Antibody replacements on a YugN-like family protein

The surface this antibody Fv covers is formed by two helices, neighbouring strands and loops, and the C-terminal tail of a YugN-like family protein from Bacillaceae. It mixes glutamates and glutamines with nonpolar side chains. All structures and binding outcomes here come from a model, and none is a measurement.

Target, possibly one domain of the protein: MKFKENKLEGVIIEFQVLEEIMNESGFDYQFDYERVTFDYKMIDEVKNDTYYFRIPAHVEQGEIPKAGSTVRMMVPYVGKHYYPHGIEYDEEFPTRVLDKCAQKLNLVQGKIEAEKQD

Starting antibody: VH: QVQLVQSGAEVKKPGSSVKVSCKASGGIISSLAISWVRQAPGQGLEWMGWIIPFYDKTNYAQKFQGRVIITADESSNTAYMELNSLKSEDTAVYYCAKNARGWRGSGSPRSPTRMYIWGQGTMVTVSS VL: DIVLTQTPLSLPVSLGDQASISCRSSQSLLGSNGYSRLHWYLQKPGQSPKLLIYKVSFQFSGVPDRFSGSGSGTDFTLKISRVEAEDLGVYFCSQDTLNGPTTFGAGTKLELK

A model of the two together, with the target as the first chain:
């Protein structure tokens, strides 16, 4: 499921600045070629289901994670992990999971906006 | 995770200079922003200046302008603070600290903000 | 330079008390993006300062939920809902508004009665 209404998509930000914000917000990350994906894991203990809220970014300038590199943020999304099949994105998600994603999205957006220097 | 380790305590005479080192580990000094802050015995905190080594930019508090030199050396992964023309009033613990940095849409560097990783401090005593 | 005035300078408490520390700025810290660059540090005896709260109300990583910050413009407050022994020390507010140098308040010593 994509979070098309967001304030992140298209933001160009230095990778080190973004990494610090995302780490402080409880996200890990992984590189895949010229992309970085920040992951927030959620477990529904009642159903024993695992969900991932993901915030991708693509290299804009330089080489991540090197000093001075920048990324362009992309559309956030959530998926459910089906072991061993992988993660599924095209389904209905529990309200509790979507509310947590919205909470984390708002947190990250607020921190990024707070660090902006016009 | 970045850690900052400072050089040892120093005893200096008035009129001399001191150069305190701040070695980074778990990160590359050129990717950081580093502030220097001092604290006289029993007193509050006083910001001296910052450096952003990648952009070769410094900013000094007006009080220290002309007496302080903040530098960084990428080969040793170390920042330095040099304070010249020392007086007894310069007796203090000197801290280095890693700043967070802001951002702008073009990716240009912006002023450092809050200090969230601190070195252990270096006592500098100025006495005759 | 922006002057930060902290009150009280000394705050005697019993463990479990609620504590409230004020920081007042000589001019507005409100940025064009609606945020104030006002931060709170704790310095425990014999230690380096540690960041608690940044930009008024953002908790730094690992800081307990009993710490909260509020305020806007010129008046800011740090609250501790239930003081623990590890919270004792000196609290500093700090600002780094773009138009001048970073400055600190004089500090508030949180100590046992």
């Amino acid at each position: 499921m994509k979070f098309k209404e967001n304030k992140l998509e298209g933001v160009i930000i230095e990778f080190q600045v973004l990494e610090e914000i995302m780490n402080e917000s409880g996200f890990d990350y992984q590189f895949d070629y010229e992309r970085v994906t920040f992951d927030y894991k959620m477990i529904d203990e009642v159903k024993n289901d695992t969900y991932y809220f993901r915030i991708p970014a693509h290299v804009e300038q330089g080489e991540i994670p090197k000093a001075g590199s920048t990324v362009r943020m992309m559309v956030p999304y959530v998926g459910k992990h089906y072991y061993p099949h992988g993660i599924e994105y095209d389904e209905e998600f529990p309200t509790r999971v979507l509310d947590k994603c919205a909470q984390k999205l708002n947190l990250v957006q607020g921190k990024i906006e707070a660090e902006k220097q016009d | 995770q970045v850690q900052l380790v400072q050089s040892g305590a120093e005893v200096k005479k008035p009129g001399s200079s001191v150069k305190v080192s701040c070695k980074a580990s778990g990160g590359i000094i050129s990717s950081l922003a580093i502030s220097w802050v001092r604290q006289a015995p029993g007193q509050g905190l006083e910001w001296m200046g910052w450096i952003i080594p990648f952009y070769d930019k410094t900013n000094y508090a007006q009080k220290f302008q002309g007496r302080v030199i903040i530098t960084a050396d990428e080969s040793s992964n170390t920042a330095y603070m040099e304070l010249n023309s020392l007086k007894s009033e310069d007796t203090a613990v000197y801290y280095c600290a890693k700043n967070a940095r802001g951002w702008r849409g073009s990716g240009s560097p912006r002023s450092p903000t809050r200090m969230y990783i601190w070195g252990q401090g270096t006592m500098v005593t100025v006495s005759s | 330079d922006i002057v930060l005035t902290q009150t009280p300078l000394s705050l005697p408490v019993s463990l479990g008390d609620q504590a409230s520390i004020s920081c007042r700025s000589s001019q507005s810290l409100l940025g064009s993006n609606g945020y104030s660059r006002l931060h709170w540090y704790l310095q425990k005896p014999g230690q380096s300062p540690k960041l608690l709260i940044y930009k008024v109300s953002f908790q730094f990583s690992g800081v307990p939920d009993r710490f909260s910050g509020s305020g806007s413009g010129t008046d800011f407050t740090l609250k501790i809902s239930r003081v623990e022994a590890e919270d004792l020390g000196v609290y500093f507010c700090s600002q780094d508004t773009l138009n001048g140098p970073t400055t600190f308040g004089a500090g508030t010593k949180l100590e046992l009665k």

Numbering is sequential along each chain. Antibody residues are marked heavy or light, and all others belong to the target. Each mutant is made from and compared with the reference, the best design so far.

1. Problem: What happens when heavy T113R is combined with light Y35K?

Solution: Predicted affinity falls, and the model cannot place the mutant reliably. Heavy T113, in CDR-H3, only grazes E115, while light Y35, in CDR-L1, lies against E113 and A114. Positive charges might seem suited to these glutamates, but losing the ring may cost more. Either replacement could be responsible. The starting design remains the reference.

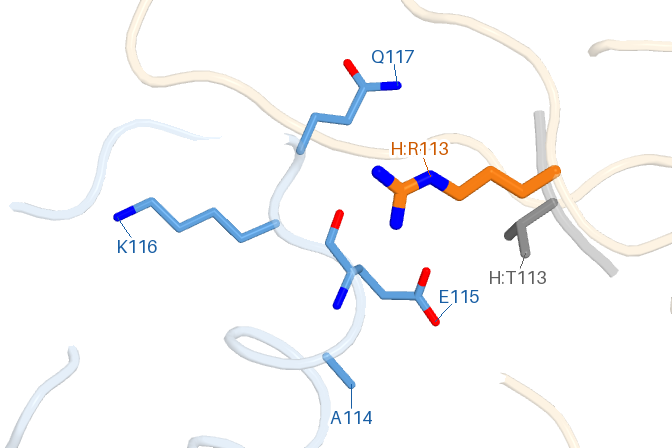
Heavy T113R near target A114, E115, K116 and Q117, with the old side chain gray, the new one orange and target residues blue. Here and below, any dashes link polar atoms that lie close in one sampled model; the description keeps to bonds found in a majority of the models.

2. Problem: How does heavy G105S with light Y54F compare?

Solution: The calculation disfavors the pair, finding no dependable pose, so neither is kept. Heavy G105, in CDR-H3, has only marginal contact with I12. Light Y54, a framework residue, rests on E24 and hydrogen bonds to E24 and K111. Phenylalanine lacks the hydroxyl for those bonds, a plausible but unisolated cause.

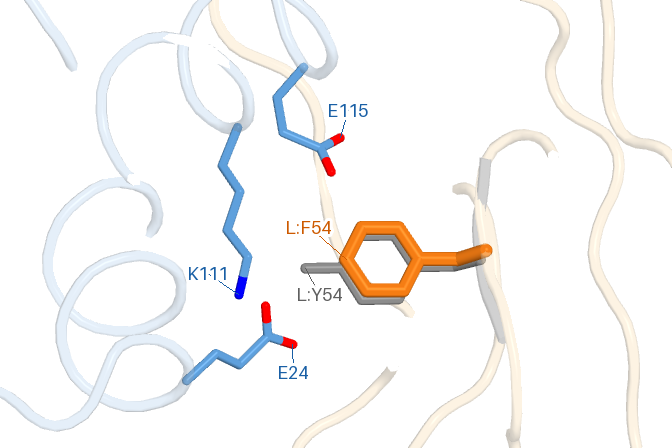
Light Y54F beside target E24, K111 and E115.

3. Problem: What does light F58Y do in CDR-L2?

Solution: The modelled interaction gets weaker and the binding geometry becomes uncertain. Light F58 lies on the helix at G110, K111 and A114, where glycine and alanine let a ring come close. An added hydroxyl may lack room or a partner there. Phenylalanine stays.

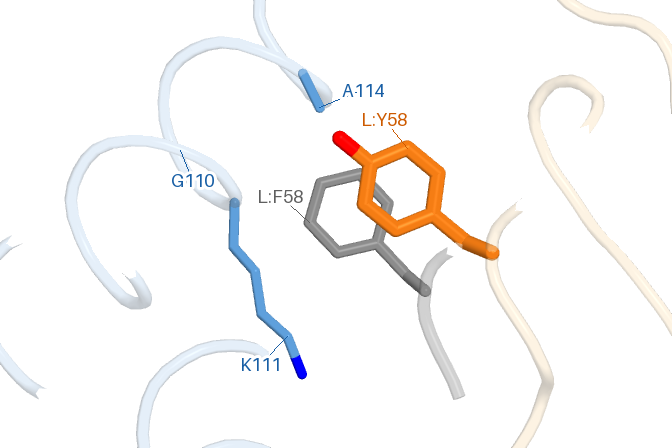
Light F58Y beside target G110, K111 and A114.

4. Problem: What follows from heavy R104Y together with light Y54R?

Solution: Predicted affinity is lower, with no trustworthy pose, and the reference stands. Heavy R104, in CDR-H3, just brushes I12 and Q117. Arginine at light 54 could pair with E24, but it gives up the ring resting there and brings positive charge near K111. The two effects cannot be separated.

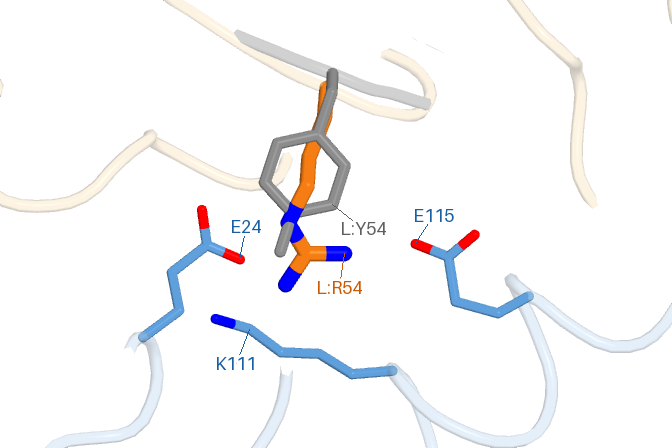
Light Y54R, laid onto the earlier design's pose, with target E24, K111 and E115.

5. Problem: What is the effect of heavy W103Y in CDR-H3?

Solution: Predicted affinity rises, and this mutant becomes the reference. Like the tryptophan, heavy Y103 nestles among V11, I13, V17, I112, E115 and K116. It keeps the hydrogen bond to the I112 backbone and the backbone-to-backbone bonds with E115 and Q117. Elsewhere, light Y54 loses its bond to K111. The smaller ring may fit this largely nonpolar pocket more comfortably, though the contacts do not explain the gain.

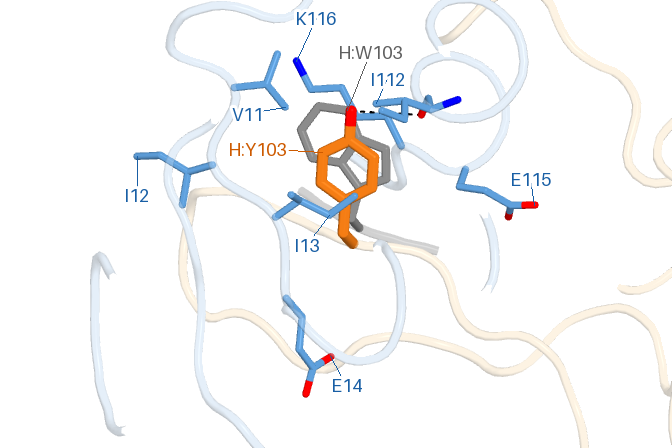
Heavy W103Y among target V11, I12, I13, E14, I112, E115 and K116.

6. Problem: How does heavy R114Y, also in CDR-H3, fare?

Solution: The mutant is expected to be a much weaker binder, and it is dropped. Heavy R114 forms a salt bridge with E115, which neutral tyrosine cannot reproduce. The model no longer settles on a pose, suggesting that this charge pair helps anchor the complex.

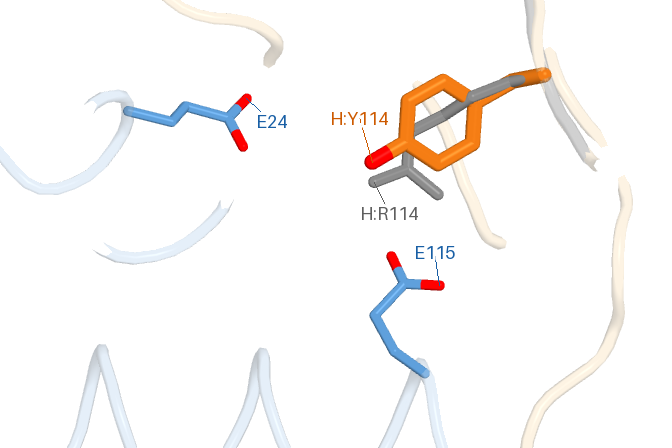
Heavy R114Y, laid onto the earlier design's pose, with target E24 and E115.

7. Problem: What comes of pairing heavy S111R with light F60S?

Solution: The calculation favors the pair, and both carry forward. Heavy R111, in CDR-H3, keeps the serine's backbone hydrogen bond to Q117. Light S60, in CDR-L2, hardly reaches E24, against which the phenylalanine rested. Hydrogen bonds to Q16 appear from heavy R101 and the heavy S31 backbone. Extra positive charge may suit this acidic surface, but neither replacement can be credited alone.

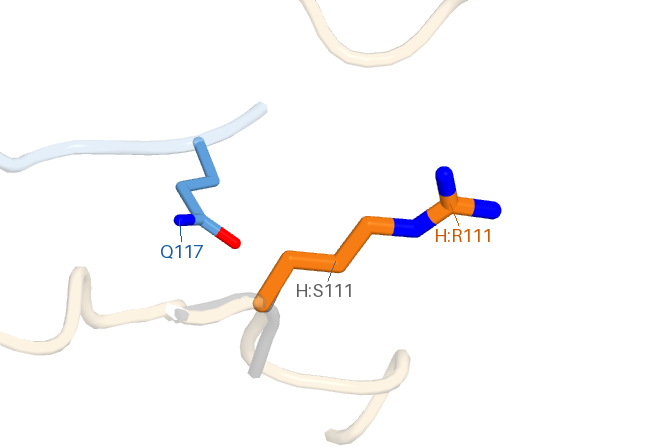
Heavy S111R beside target Q117.

8. Problem: What does heavy R114Y do in this new reference?

Solution: Predicted affinity again falls sharply, and no reliable pose emerges. Heavy R114 still pairs with E115 in the reference, and the added heavy R111 apparently cannot make up for losing that salt bridge. The arginine is retained.

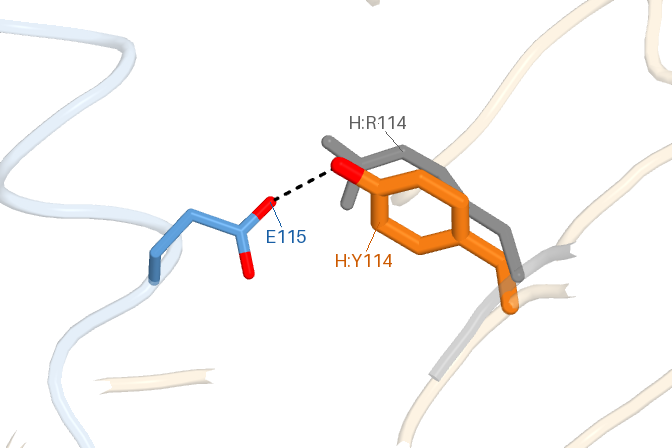
Heavy R114Y beside target E115.

9. Problem: How do heavy S31N and heavy G105S perform together?

Solution: Predicted affinity is about the same, so the reference is unchanged. In CDR-H1, heavy N31 leans on Q16 in place of the serine's backbone hydrogen bond. Heavy S105 bonds to D118 through backbone and side chain, where glycine scarcely touched it, while heavy Y103 loses contact with V17. Gains and losses may cancel. Since heavy G105S is tolerated here, light Y54F looks the likelier cause in mutant 2.

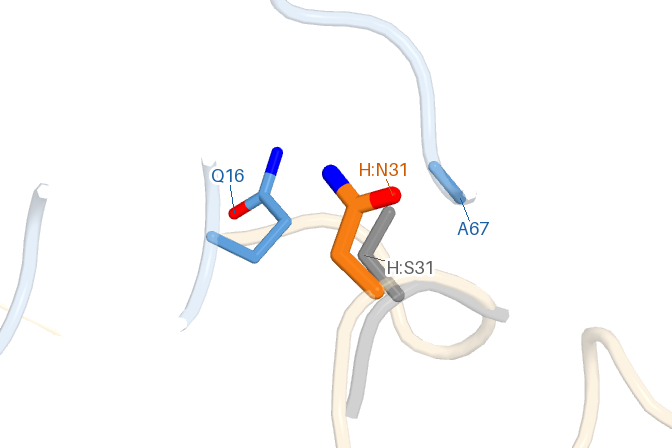
Heavy S31N near target Q16 and A67.

10. Problem: What happens with light Y54W alone?

Solution: The modelled interaction gets stronger, giving a new reference. Light W54 keeps the hydrogen bond and packing at E24 and extends its contact to K111 and E115. Heavy S31 now bonds to Q16 through its side chain instead of its backbone. Tryptophan probably helps by covering more of these long side chains while still offering a hydrogen bond donor.

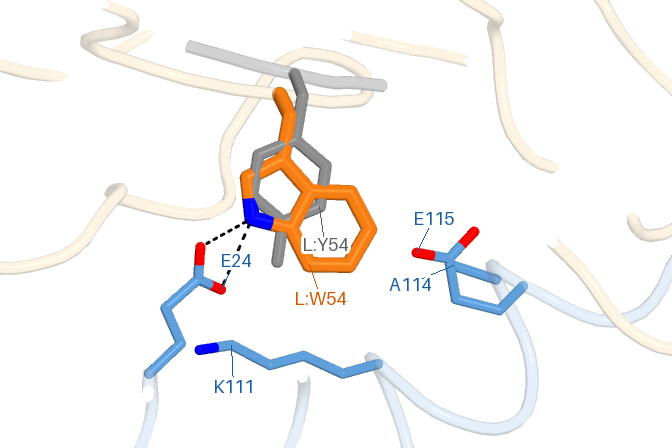
Light Y54W with target E24, K111, A114 and E115.

11. Problem: What results from light R37N plus light W54N?

Solution: Predicted affinity is lower, and both are discarded. Light 37, in CDR-L1, loses its faint contact with Q117. Light N54 only skims E115, giving up the tryptophan's hold on E24 and K111. Heavy Y55 gains a bond to E14 and heavy R104 meets Q117, but bonds to Q16 and the heavy P109 contact with E14 disappear. Losing the broad ring is the likelier cause, though it is not tested alone.

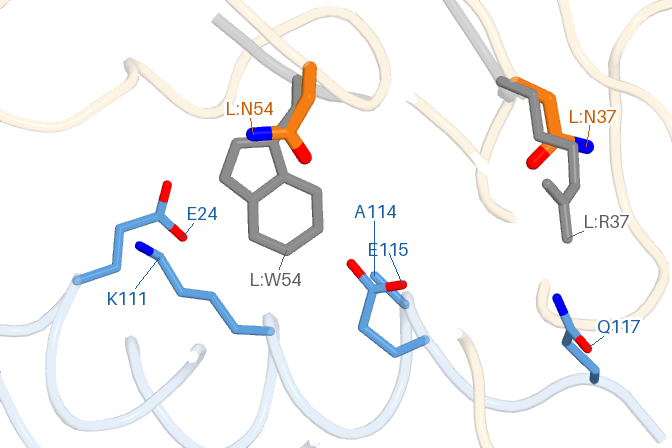
Light W54N and light R37N with target E24, K111, A114, E115 and Q117.

12. Problem: How does the model treat heavy R110Y with light Y35L?

Solution: This mutant is expected to be a weaker binder, so the reference holds. Heavy R110, in CDR-H3, lies against Q117, whereas tyrosine barely reaches it or E14. Light L35 keeps contact with A114 but loses the tyrosine's packing and hydrogen bond at E113. Light W54 gains contact with A114, while heavy P109 leaves E14 and heavy Y116 stops packing on E20. Both replacements give up contacts, so either may contribute.

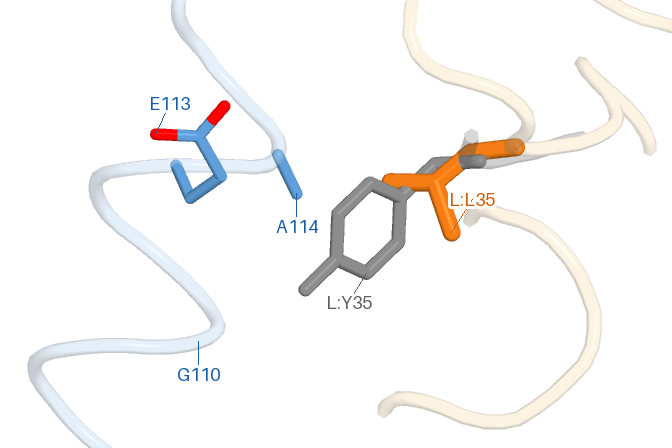
Light Y35L with target G110, E113 and A114.

13. Problem: What do heavy S30R and heavy G107E do together?

Solution: Predicted affinity is higher, and both join the reference. Neither new residue touches the target steadily. Heavy 30, in CDR-H1, had no steady contact before, and heavy 107, in CDR-H3, loses its backbone bond with E14. Elsewhere, heavy Y103 reaches I12, heavy R104 meets Q117 and heavy S106 bonds to T70. Heavy S31, P109 and Y116 lose interactions with Q16, E14 and E20, respectively. A shift of CDR-H3 may be responsible, but the contacts give no clear explanation.

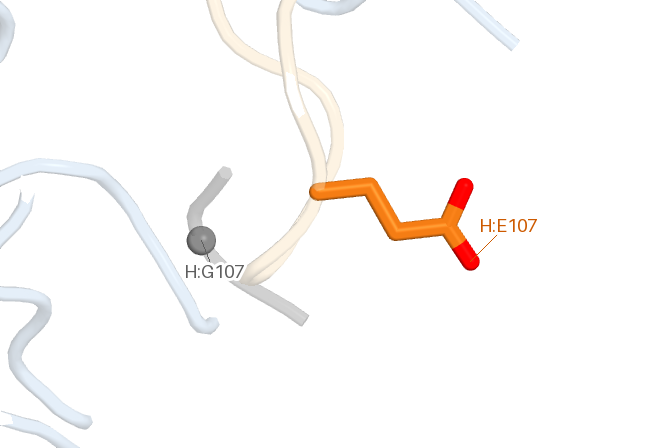
Heavy G107E, with the old binder laid onto the new pose and no target residue close enough to draw.

14. Problem: What is the effect of light F58L?

Solution: The calculation strongly disfavors it and yields no convincing pose, so phenylalanine stays. Leucine is nonpolar too, but its branched shape probably cannot match a flat ring over G110, K111 and A114. Together with the tyrosine result, this suggests that the patch selects for both shape and nonpolar character.

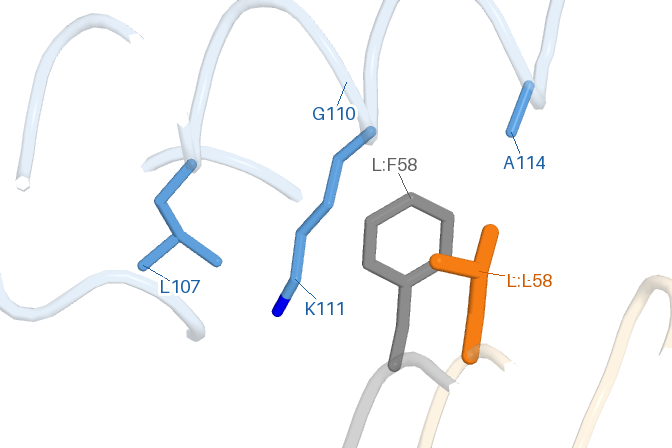
Light F58L with target L107, G110, K111 and A114.

The best design overall is mutant 13, carrying heavy S30R, W103Y, G107E and S111R with light Y54W and F60S. Its predicted affinity is much higher than that of the starting design, and its interface is modelled with confidence.

Final antibody: VH: QVQLVQSGAEVKKPGSSVKVSCKASGGIIRSLAISWVRQAPGQGLEWMGWIIPFYDKTNYAQKFQGRVIITADESSNTAYMELNSLKSEDTAVYYCAKNARGYRGSESPRRPTRMYIWGQGTMVTVSS VL: DIVLTQTPLSLPVSLGDQASISCRSSQSLLGSNGYSRLHWYLQKPGQSPKLLIWKVSFQSSGVPDRFSGSGSGTDFTLKISRVEAEDLGVYFCSQDTLNGPTTFGAGTKLELK

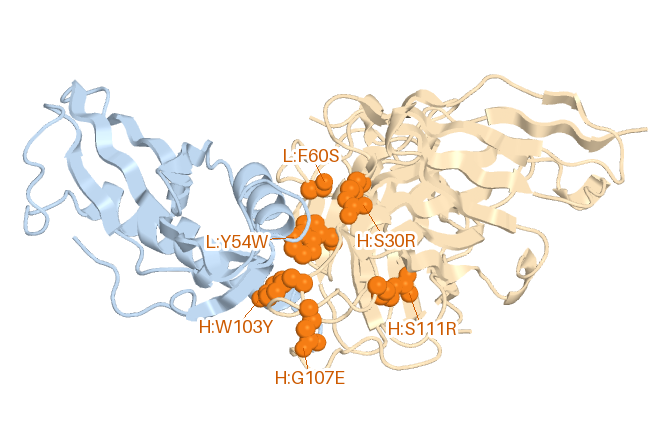
The final complex, with the target pale blue, the binder pale orange and side chains that differ from the start as orange spheres.

For this target, the predictions favor well-fitted aromatic rings. Tyrosine is preferred to tryptophan at heavy 103, in the pocket around V11, I13, V17 and I112. Tryptophan suits light 54, spanning E24, K111 and E115, and phenylalanine suits light 58, over G110 and A114. Light Y35 offers both a ring and a hydrogen bond to E113, though it is only replaced in pairs.

The modelled interface also meets glutamates with positive charges. Heavy R114 pairs with E115, as does light K55, while heavy K98 pairs with E20 and heavy R101 with E14. Only the first of these is tested. Heavy R110 and R111 hold the tail at Q117 through backbone bonds.

The calculations argue most strongly against tyrosine at heavy 114 and leucine at light 58, and also against tyrosine at light 58. Every mutant lacking a hydrogen-bonding ring at light 54 is disfavored too, although each carries a second replacement.